Researcher: The target is a bacterial monooxygenase, with this sequence: MSSNIKDAHKHNRVGPIFRAGELASAAVDALEEDNPDKKFNVEDRSAYVRVETDHECVIRRKTMEEILGRPFDMQELEVVLASFSGQIEAEQEYIRFYFATKM

The starting minibinder has this sequence: DKYIGFRFGKSNVFLSLNGSEMTDEQFDKAIGLIIKLKEKMYEEIKKNKPSKKERLKVYKKYALKTKKELKKLGVNATYFVGPFKLLD

This is the structural model for those sequences.
């Protein structure tokens, strides 16, 4: 009985999958900084990094700038964004991944 | 079911697929394929320097090419274009 409830919660996982590299590493740090109340599962594979959390997460352009120590355009992140789970909201100042039910 | 999205350039051109219908091996191969095809897309854009209108055609071409290649891996993806374009 109780295990089914735990499994149901896993179905609202969201987050990006990035091509491995400097931007992926910075984006993981930005996710943790911009979403301090979230716990992230980070799966590092040779070609890509998969990041997941519950319901919602955001990466802000200014946070990426701070981490990289240089000007940053969210378009740079778009180039390395291979895939994502959930829904995506992509703007000039942030990118957001969130859960939405399709019924 | 978990849908996984793939976005092509700064656009509303997407593929989506159901992650629960894939094995771990299929998933790894699909992500690798998408990375490679997006790299080729950006190299083509860098080489040919297409206009804004022509870039949208390149995004759509690569999305459909990616869908075709994913099918060869046993992965079915849905092609989707959003309601508005990024025309400047």
């Amino acid at each position: 009985m109780s295990s089914n409830i735990k499994d149901a919660h896993k179905h609202n996982r969201v987050g990006p999958i990035f091509r491995a590299g400097e931007l992926a590493s910075a984006a993981v740090d930005a996710l943790e900084e911009d979403n301090p109340d979230k716990k992230f599962n980070v799966e590092d594979r040779s070609a890509y990094v998969r990041v997941e959390t519950d319901h919602e997460c955001v990466i802000r352009r200014k946070t990426m700038e701070e981490i990289l120590g240089r000007p940053f355009d969210m378009q740079e992140l778009e180039v390395v964004l291979a895939s994502f789970s959930g829904q995506i909201e992509a703007e000039q100042e942030y990118i957001r991944f969130y859960f939405a039910t399709k019924m | 079911d978990k849908y996984i999205g793939f976005r092509f350039g700064k656009s509303n051109v997407f593929l989506s697929l159901n992650g629960s219908e894939m094995t771990d091996e299929q998933f790894d191969k699909a992500i690798g394929l998408i990375i490679k095809l997006k790299e080729k897309m950006y190299e083509e854009i860098k080489k040919n320097k297409p206009s804004k209108k022509e870039r949208l055609k390149v995004y759509k071409k690569y999305a459909l090419k990616t869908k075709k290649e994913l099918k060869k891996l046993g992965v079915n993806a849905t092609y989707f274009v959003g309601p508005f374009k990024l025309l400047d």

Modeller: All the structures and binding effects we discuss are computed predictions, not measurements.

Researcher: Does the binder's D28G variant bind the target less or more avidly than the starting sequence?

Modeller: Far less avidly, by prediction. Binder D28, in the first helix, forms a salt bridge with target R45 and a hydrogen bond to target Y48. Glycine has no side chain to make either, and it tends to loosen helices. Both effects could matter, though the variant cannot be placed reliably on the target. The start remains the parent sequence.

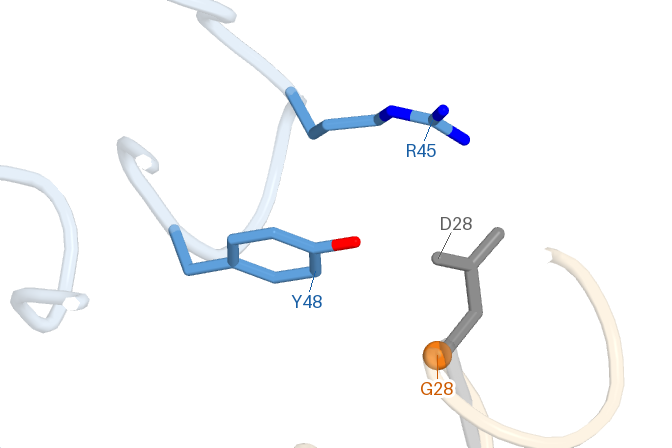
D28G is laid onto the earlier design's pose, with the old side chain in gray, the new residue in orange, and target R45 and Y48 in blue. Each close-up shows one of several predicted models, with close polar atoms joined by dashes; the description keeps to bonds found in a majority of the models.

Researcher: Is I35V a gain or a loss for binding?

Modeller: Seemingly a loss, in the predictions. Binder I35 lies in the first helix, against target R19 and A82. Valine is also hydrophobic and branched, but a carbon shorter, so it may fill that space less well. Its pose is too uncertain to confirm this, and I35 stays.

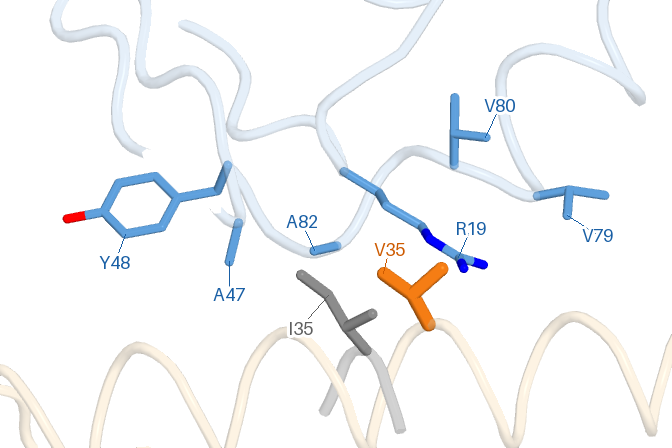
I35V is shown with target residues including R19, Y48 and A82.

Researcher: Rate I35K as a modification to binding.

Modeller: Very harmful, most likely, going by the model. Lysine puts a positive charge where isoleucine rests against target A82 and the positively charged R19. No dependable pose emerges, but charge repulsion and the cost of burying an amine are plausible reasons. Together with the valine result, this suggests the site needs enough nonpolar bulk. The parent sequence is unchanged.

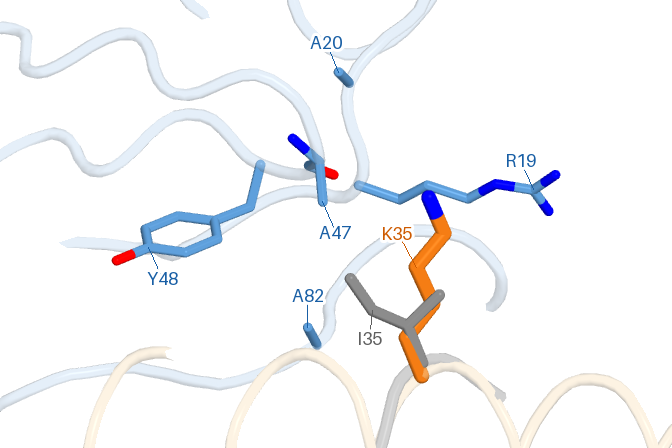
I35K is laid onto the earlier design's pose near target R19, A20 and A82.

Researcher: Does F14G help or hurt?

Modeller: Neither, as predicted binding is about the same. Binder F14, on the second strand, lies against target F84 and I88, whereas glycine makes no consistent contact. Removing a whole aromatic ring might be expected to cost something, and the contacts don't explain why it is tolerated. The parent sequence keeps F14.

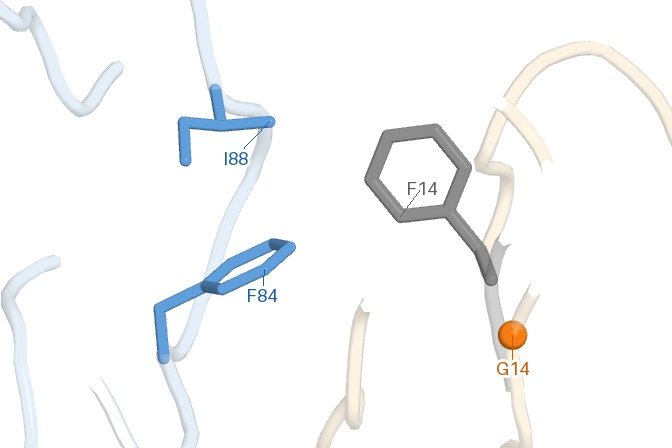
F14G is shown beside target F84 and I88.

Researcher: How should D28P be ranked against the parent sequence?

Modeller: Far below it in predicted binding, so D28 stays. Like glycine, proline cannot reproduce the aspartate's bonds to target R45 and Y48. It also lacks the backbone amide hydrogen that a helix normally uses. With no trustworthy pose, and with both replacements poorly suited to a helix, lost polar contacts cannot be separated from a disturbed backbone.

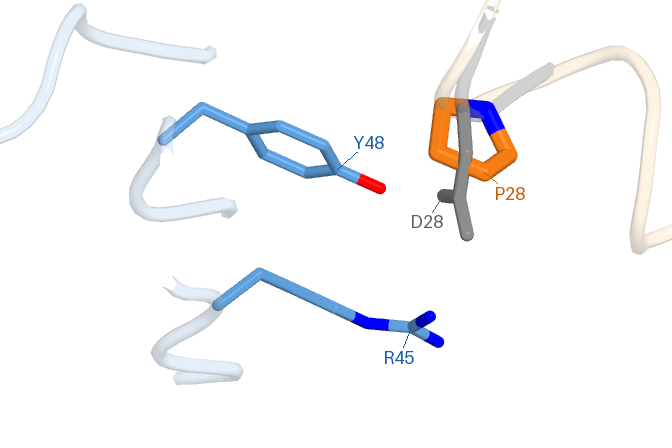
D28P is laid onto the earlier design's pose beside target R45 and Y48.

Researcher: Does the Y42L variant bind less or more avidly?

Modeller: Less avidly, the model predicts. Binder Y42, further along the first helix, leans on target V79. Leucine is hydrophobic but has neither the reach nor the flat face of the ring, so it may cover that valine poorly. This is an inference, because the variant's placement is uncertain. Y42 is retained.

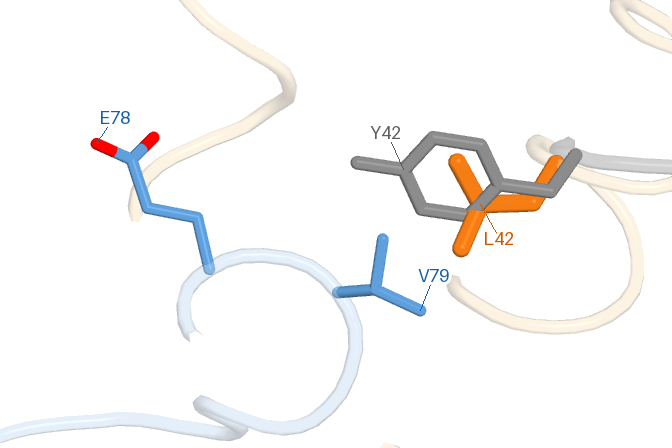
Y42L is shown with target E78 and V79.

Researcher: Is E39D a gain or a loss, in your view?

Modeller: Seemingly neither, a predicted wash. Binder E39, in the first helix, lies along target R19 and forms a salt bridge with it. The shorter aspartate gives up the packing but keeps the bridge, while binder K38 gains a hydrogen bond to the backbone of target A82. Charge may matter more than length here. The parent sequence keeps E39.

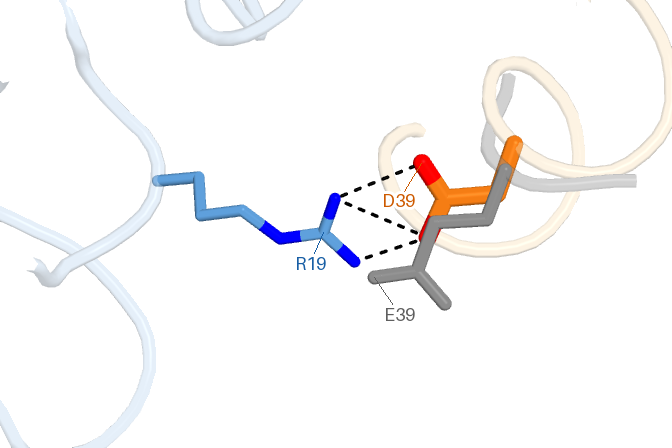
E39D is shown next to target R19.

Researcher: How do you rate I31F?

Modeller: Most likely harmful to binding, as computed. Binder I31 sits on the first helix against target I17 and Y48. Phenylalanine is also nonpolar, but its larger, rigid ring may crowd those neighbours. The model settles on no convincing pose to check that against, and the mutation is dropped.

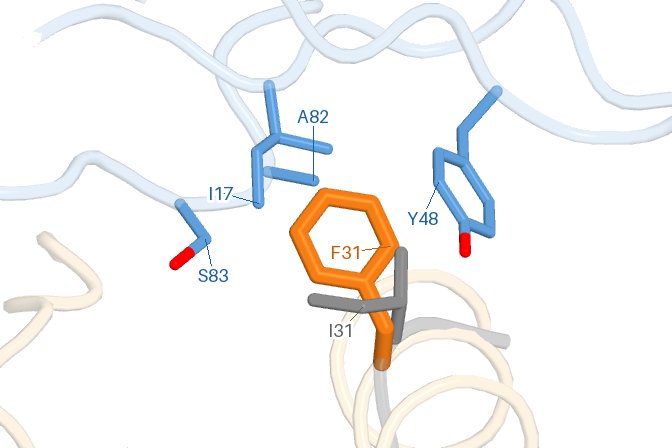
I31F is laid onto the earlier design's pose among target I17, Y48, A82 and S83.

Researcher: Does F27V help or hurt?

Modeller: It hurts predicted binding. Binder F27, in the first helix, spreads its ring across target I17, Y48 and R50. Valine is probably too short to span that surface, and it is less comfortable in a helix, although the variant's own contacts cannot be read reliably. F27 stays.

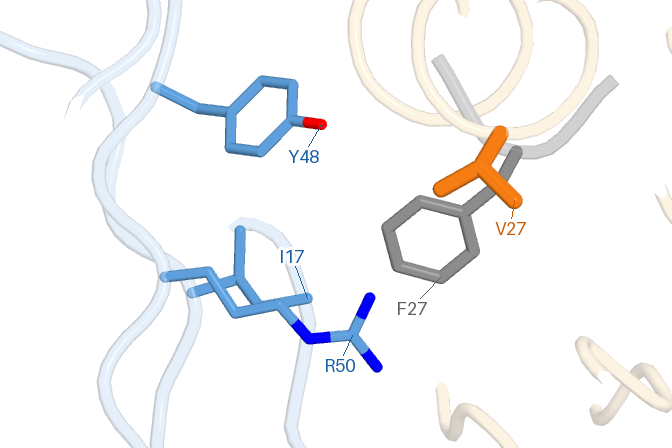
F27V is shown with target I17, Y48 and R50.

Researcher: Where does F6V rank against the parent sequence?

Modeller: Far above it in predicted binding, so this variant becomes the parent sequence. Binder F6, on the first strand, rests on target S83, while valine only grazes target A82, S83 and F84. Neighbouring binder G5 also loses its backbone hydrogen bond to target S83. These contacts don't explain the gain. Valine favors strand conformations, so it may steady this strand or relieve crowding by the ring.

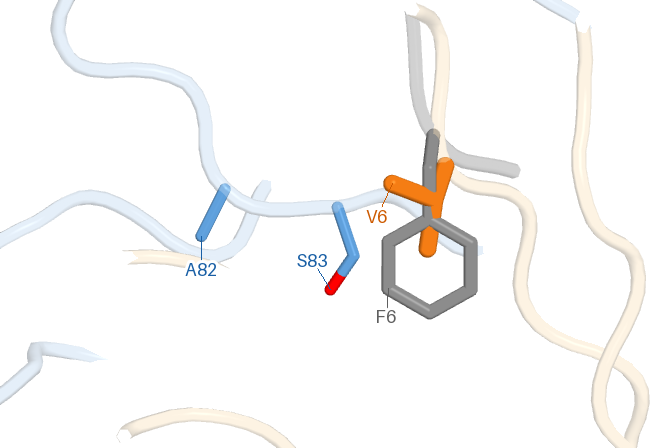
F6V is shown beside target A82 and S83.

Researcher: Does V6L make that new parent sequence bind less or more avidly?

Modeller: Less avidly, by prediction, so V6 stays. Leucine replaces valine's glancing contacts with packing against target S83, much as phenylalanine had. Both larger residues thus touch that serine more and fare worse. I infer that a compact side chain branching close to the backbone suits this strand position.

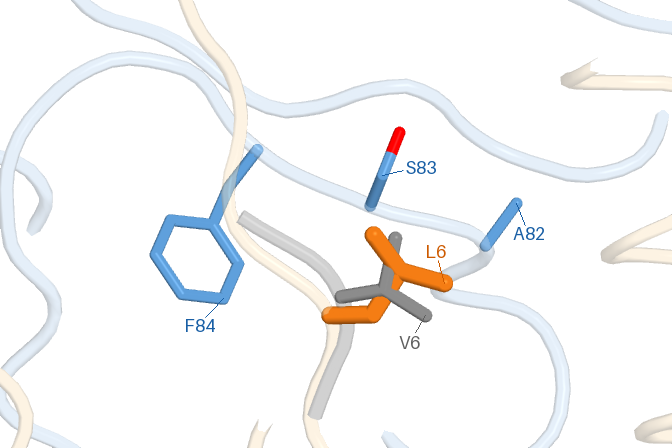
V6L is shown with target A82, S83 and F84.

Researcher: Is D88V a gain or a loss?

Modeller: Seemingly a wash in the model. Binder D88, in the loop that ends the chain, just brushes target F99. Valine brushes target H11 and F99, and binder D1 comes to rest against target H11. Such light contact at a chain end may leave little preference between a charged and a nonpolar residue. The mutation is not carried forward.

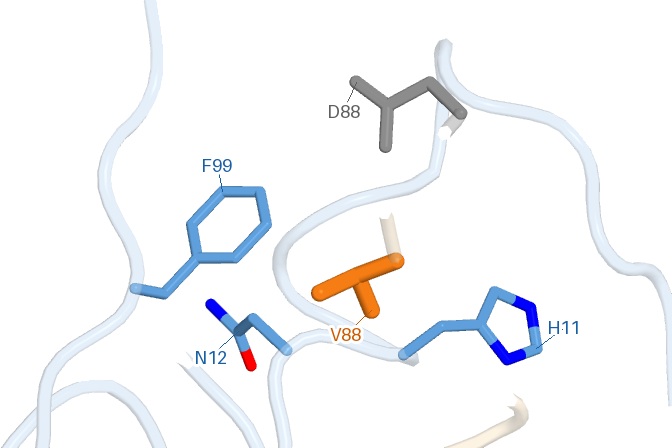
D88V is shown near target H11, N12 and F99, with the old binder laid onto the new pose.

Researcher: Rate Y42F for its effect on binding.

Modeller: Neutral, most likely, on these predictions. Phenylalanine preserves the contact with target V79 and also lies against target E78. Since leucine fares worse here in an earlier round, the aromatic ring appears to be the useful part, and the hydroxyl looks dispensable. The parent sequence keeps Y42.

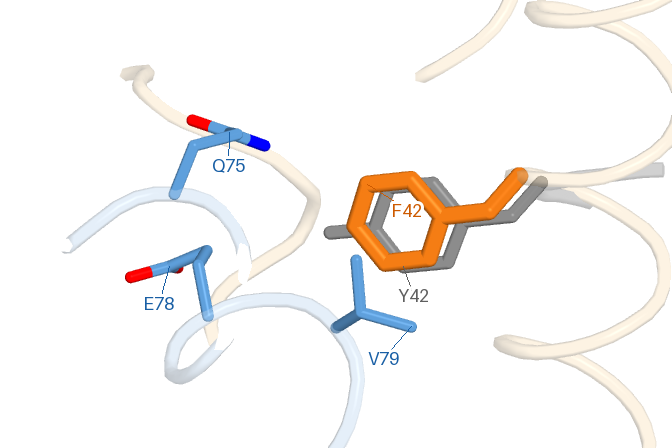
Y42F is shown with target Q75, E78 and V79.

Researcher: Does I34R help or hurt?

Modeller: It hurts, according to the model. Binder I34, in the first helix, sits against target A82. Arginine keeps that contact and adds a hydrogen bond to the same residue's backbone, but the binder shifts. Binder D28 now presses on target R45, and binder K38 gains a salt bridge to target E78 and a hydrogen bond to its backbone. The added contacts don't account for the loss. Perhaps accommodating a long, charged side chain spoils the overall fit. I34 stays.

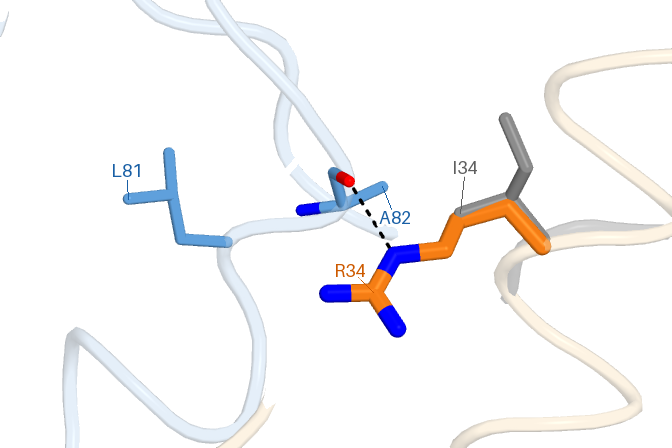
I34R is shown beside target L81 and A82.

Researcher: How should G32K be ranked against the parent sequence?

Modeller: Above it in predicted binding, and it is carried forward. Binder G32, in the first helix, has no lasting contact with the target, whereas lysine reaches target A47. The binder's own F84 also gains contact with target Q87, while binder F27 loses its packing against target Y48. Lysine may help through its long aliphatic stem, through favoring a helix more than glycine does, or both.

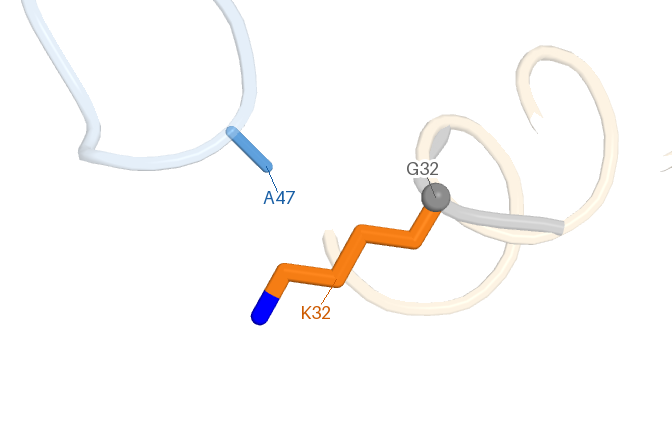
G32K is shown next to target A47.

Researcher: Does the F14Y variant bind less or more avidly?

Modeller: About equally avidly, as modelled. Phenylalanine on the binder's second strand touches target F84 and I88, and tyrosine retains only the F84 contact. With glycine also tolerated, this position seems to contribute little, despite lying in the interface. F14 remains.

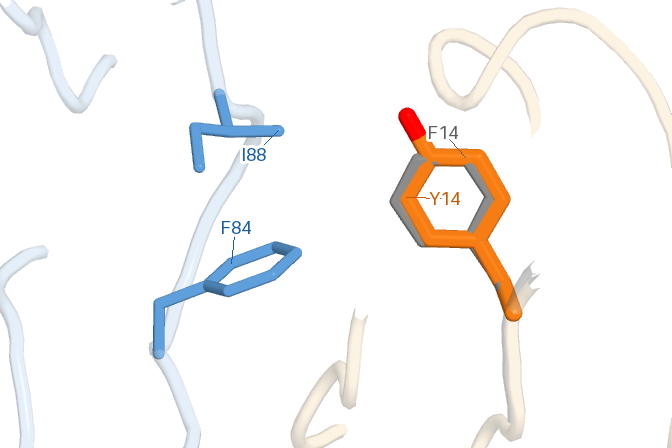
F14Y is shown with target F84 and I88.

Researcher: Is I31S a gain or a loss?

Modeller: Seemingly neither, in predicted binding. Serine keeps isoleucine's contact with target Y48 but not with target I17. Meanwhile binder F27 and D28 gain packing against target Y48, which may compensate. Phenylalanine fares worse here, albeit in an earlier parent sequence, so the position appears to tolerate shrinking better than enlargement. I31 is kept.

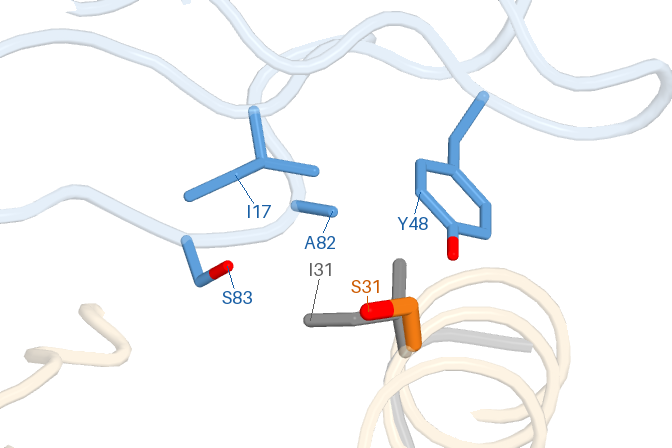
I31S is shown among target I17, Y48, A82 and S83.

Researcher: How do you rate K2E?

Modeller: Most likely neutral for binding, as computed. Binder K2, in a loop at the start of the chain, has no persistent target contact in this parent sequence. Glutamate only skims target R50. Its charge suits an arginine, but the approach is probably too slight to count, and K2 stays.

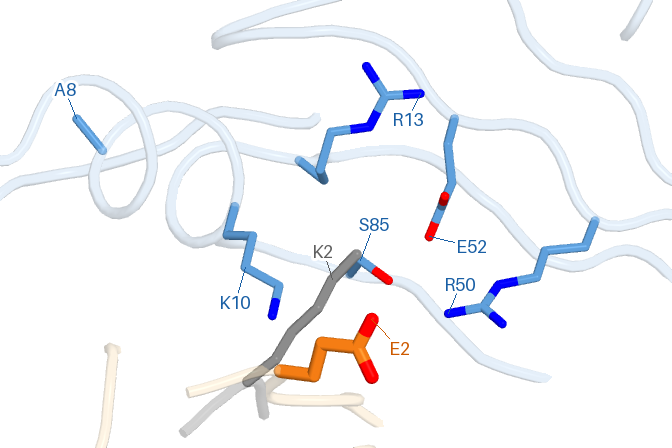
K2E is shown with target residues including R13, R50 and E52.

Researcher: Does G19E help or hurt?

Modeller: It helps predicted binding and joins the parent sequence. Binder G19 sits in a loop with no stable target contact, while glutamate forms a salt bridge with target R50. Binder G5 also regains its backbone hydrogen bond to target S83, and binder F27 again lies against target Y48. The new charge pair plausibly anchors the loop and helps seat the rest of the interface.

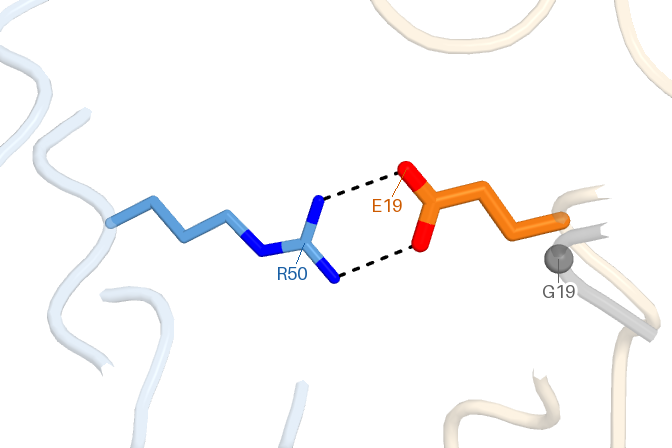
G19E is shown beside target R50.

Researcher: Which design ranks best overall?

Modeller: The variant carrying F6V, G32K and G19E, which is predicted to bind far better than the start and has a confidently modelled interface. Its sequence is: DKYIGVRFGKSNVFLSLNESEMTDEQFDKAIKLIIKLKEKMYEEIKKNKPSKKERLKVYKKYALKTKKELKKLGVNATYFVGPFKLLD

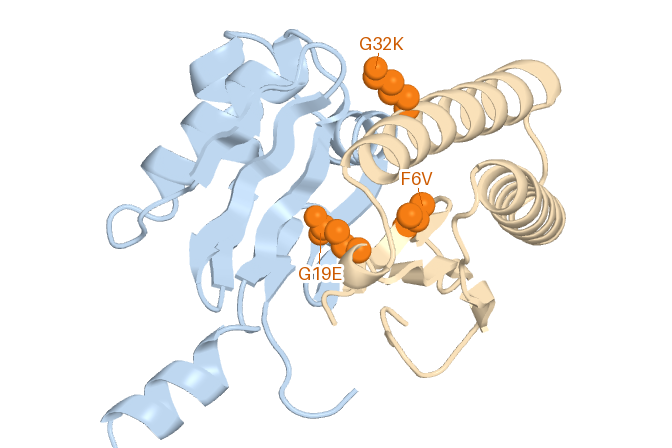
The whole final complex is shown with the target in pale blue, the binder in pale orange, and the side chains that differ from the start as orange spheres.

Researcher: What does this target want from a binder?

Modeller: The predictions favor a strand and a helix working together. On the binder's first strand, G5 hydrogen-bonds through its backbone to target S83 and F84, and R7 pairs with target E78, though neither binder position is varied here. Between them, compact valine is favored at position 6 over leucine or phenylalanine.

Along the binder's first helix, they favor nonpolar side chains of the appropriate size: phenylalanine at 27 against target Y48, isoleucine at 34 and 35 around target A82, and an aromatic ring at 42 over target V79. Lysine at 32, reaching target A47, is preferred to glycine.

Acidic binder residues suit the arginine-rich surface nearby. D28 hydrogen-bonds to target Y48 and, in the starting design, pairs with target R45. E19 pairs with target R50, and either acid at 39 pairs with target R19. Binder positions 2, 14 and 88 tolerate the replacements tried.

The predictions argue against glycine or proline at binder position 28, valine at 27 or 35, leucine at 42, a bulky ring at 31, and positive charge at 34 or 35. They also caution against judging a mutation by added contacts alone, since a side chain's fit to its space and its backbone appears to matter more.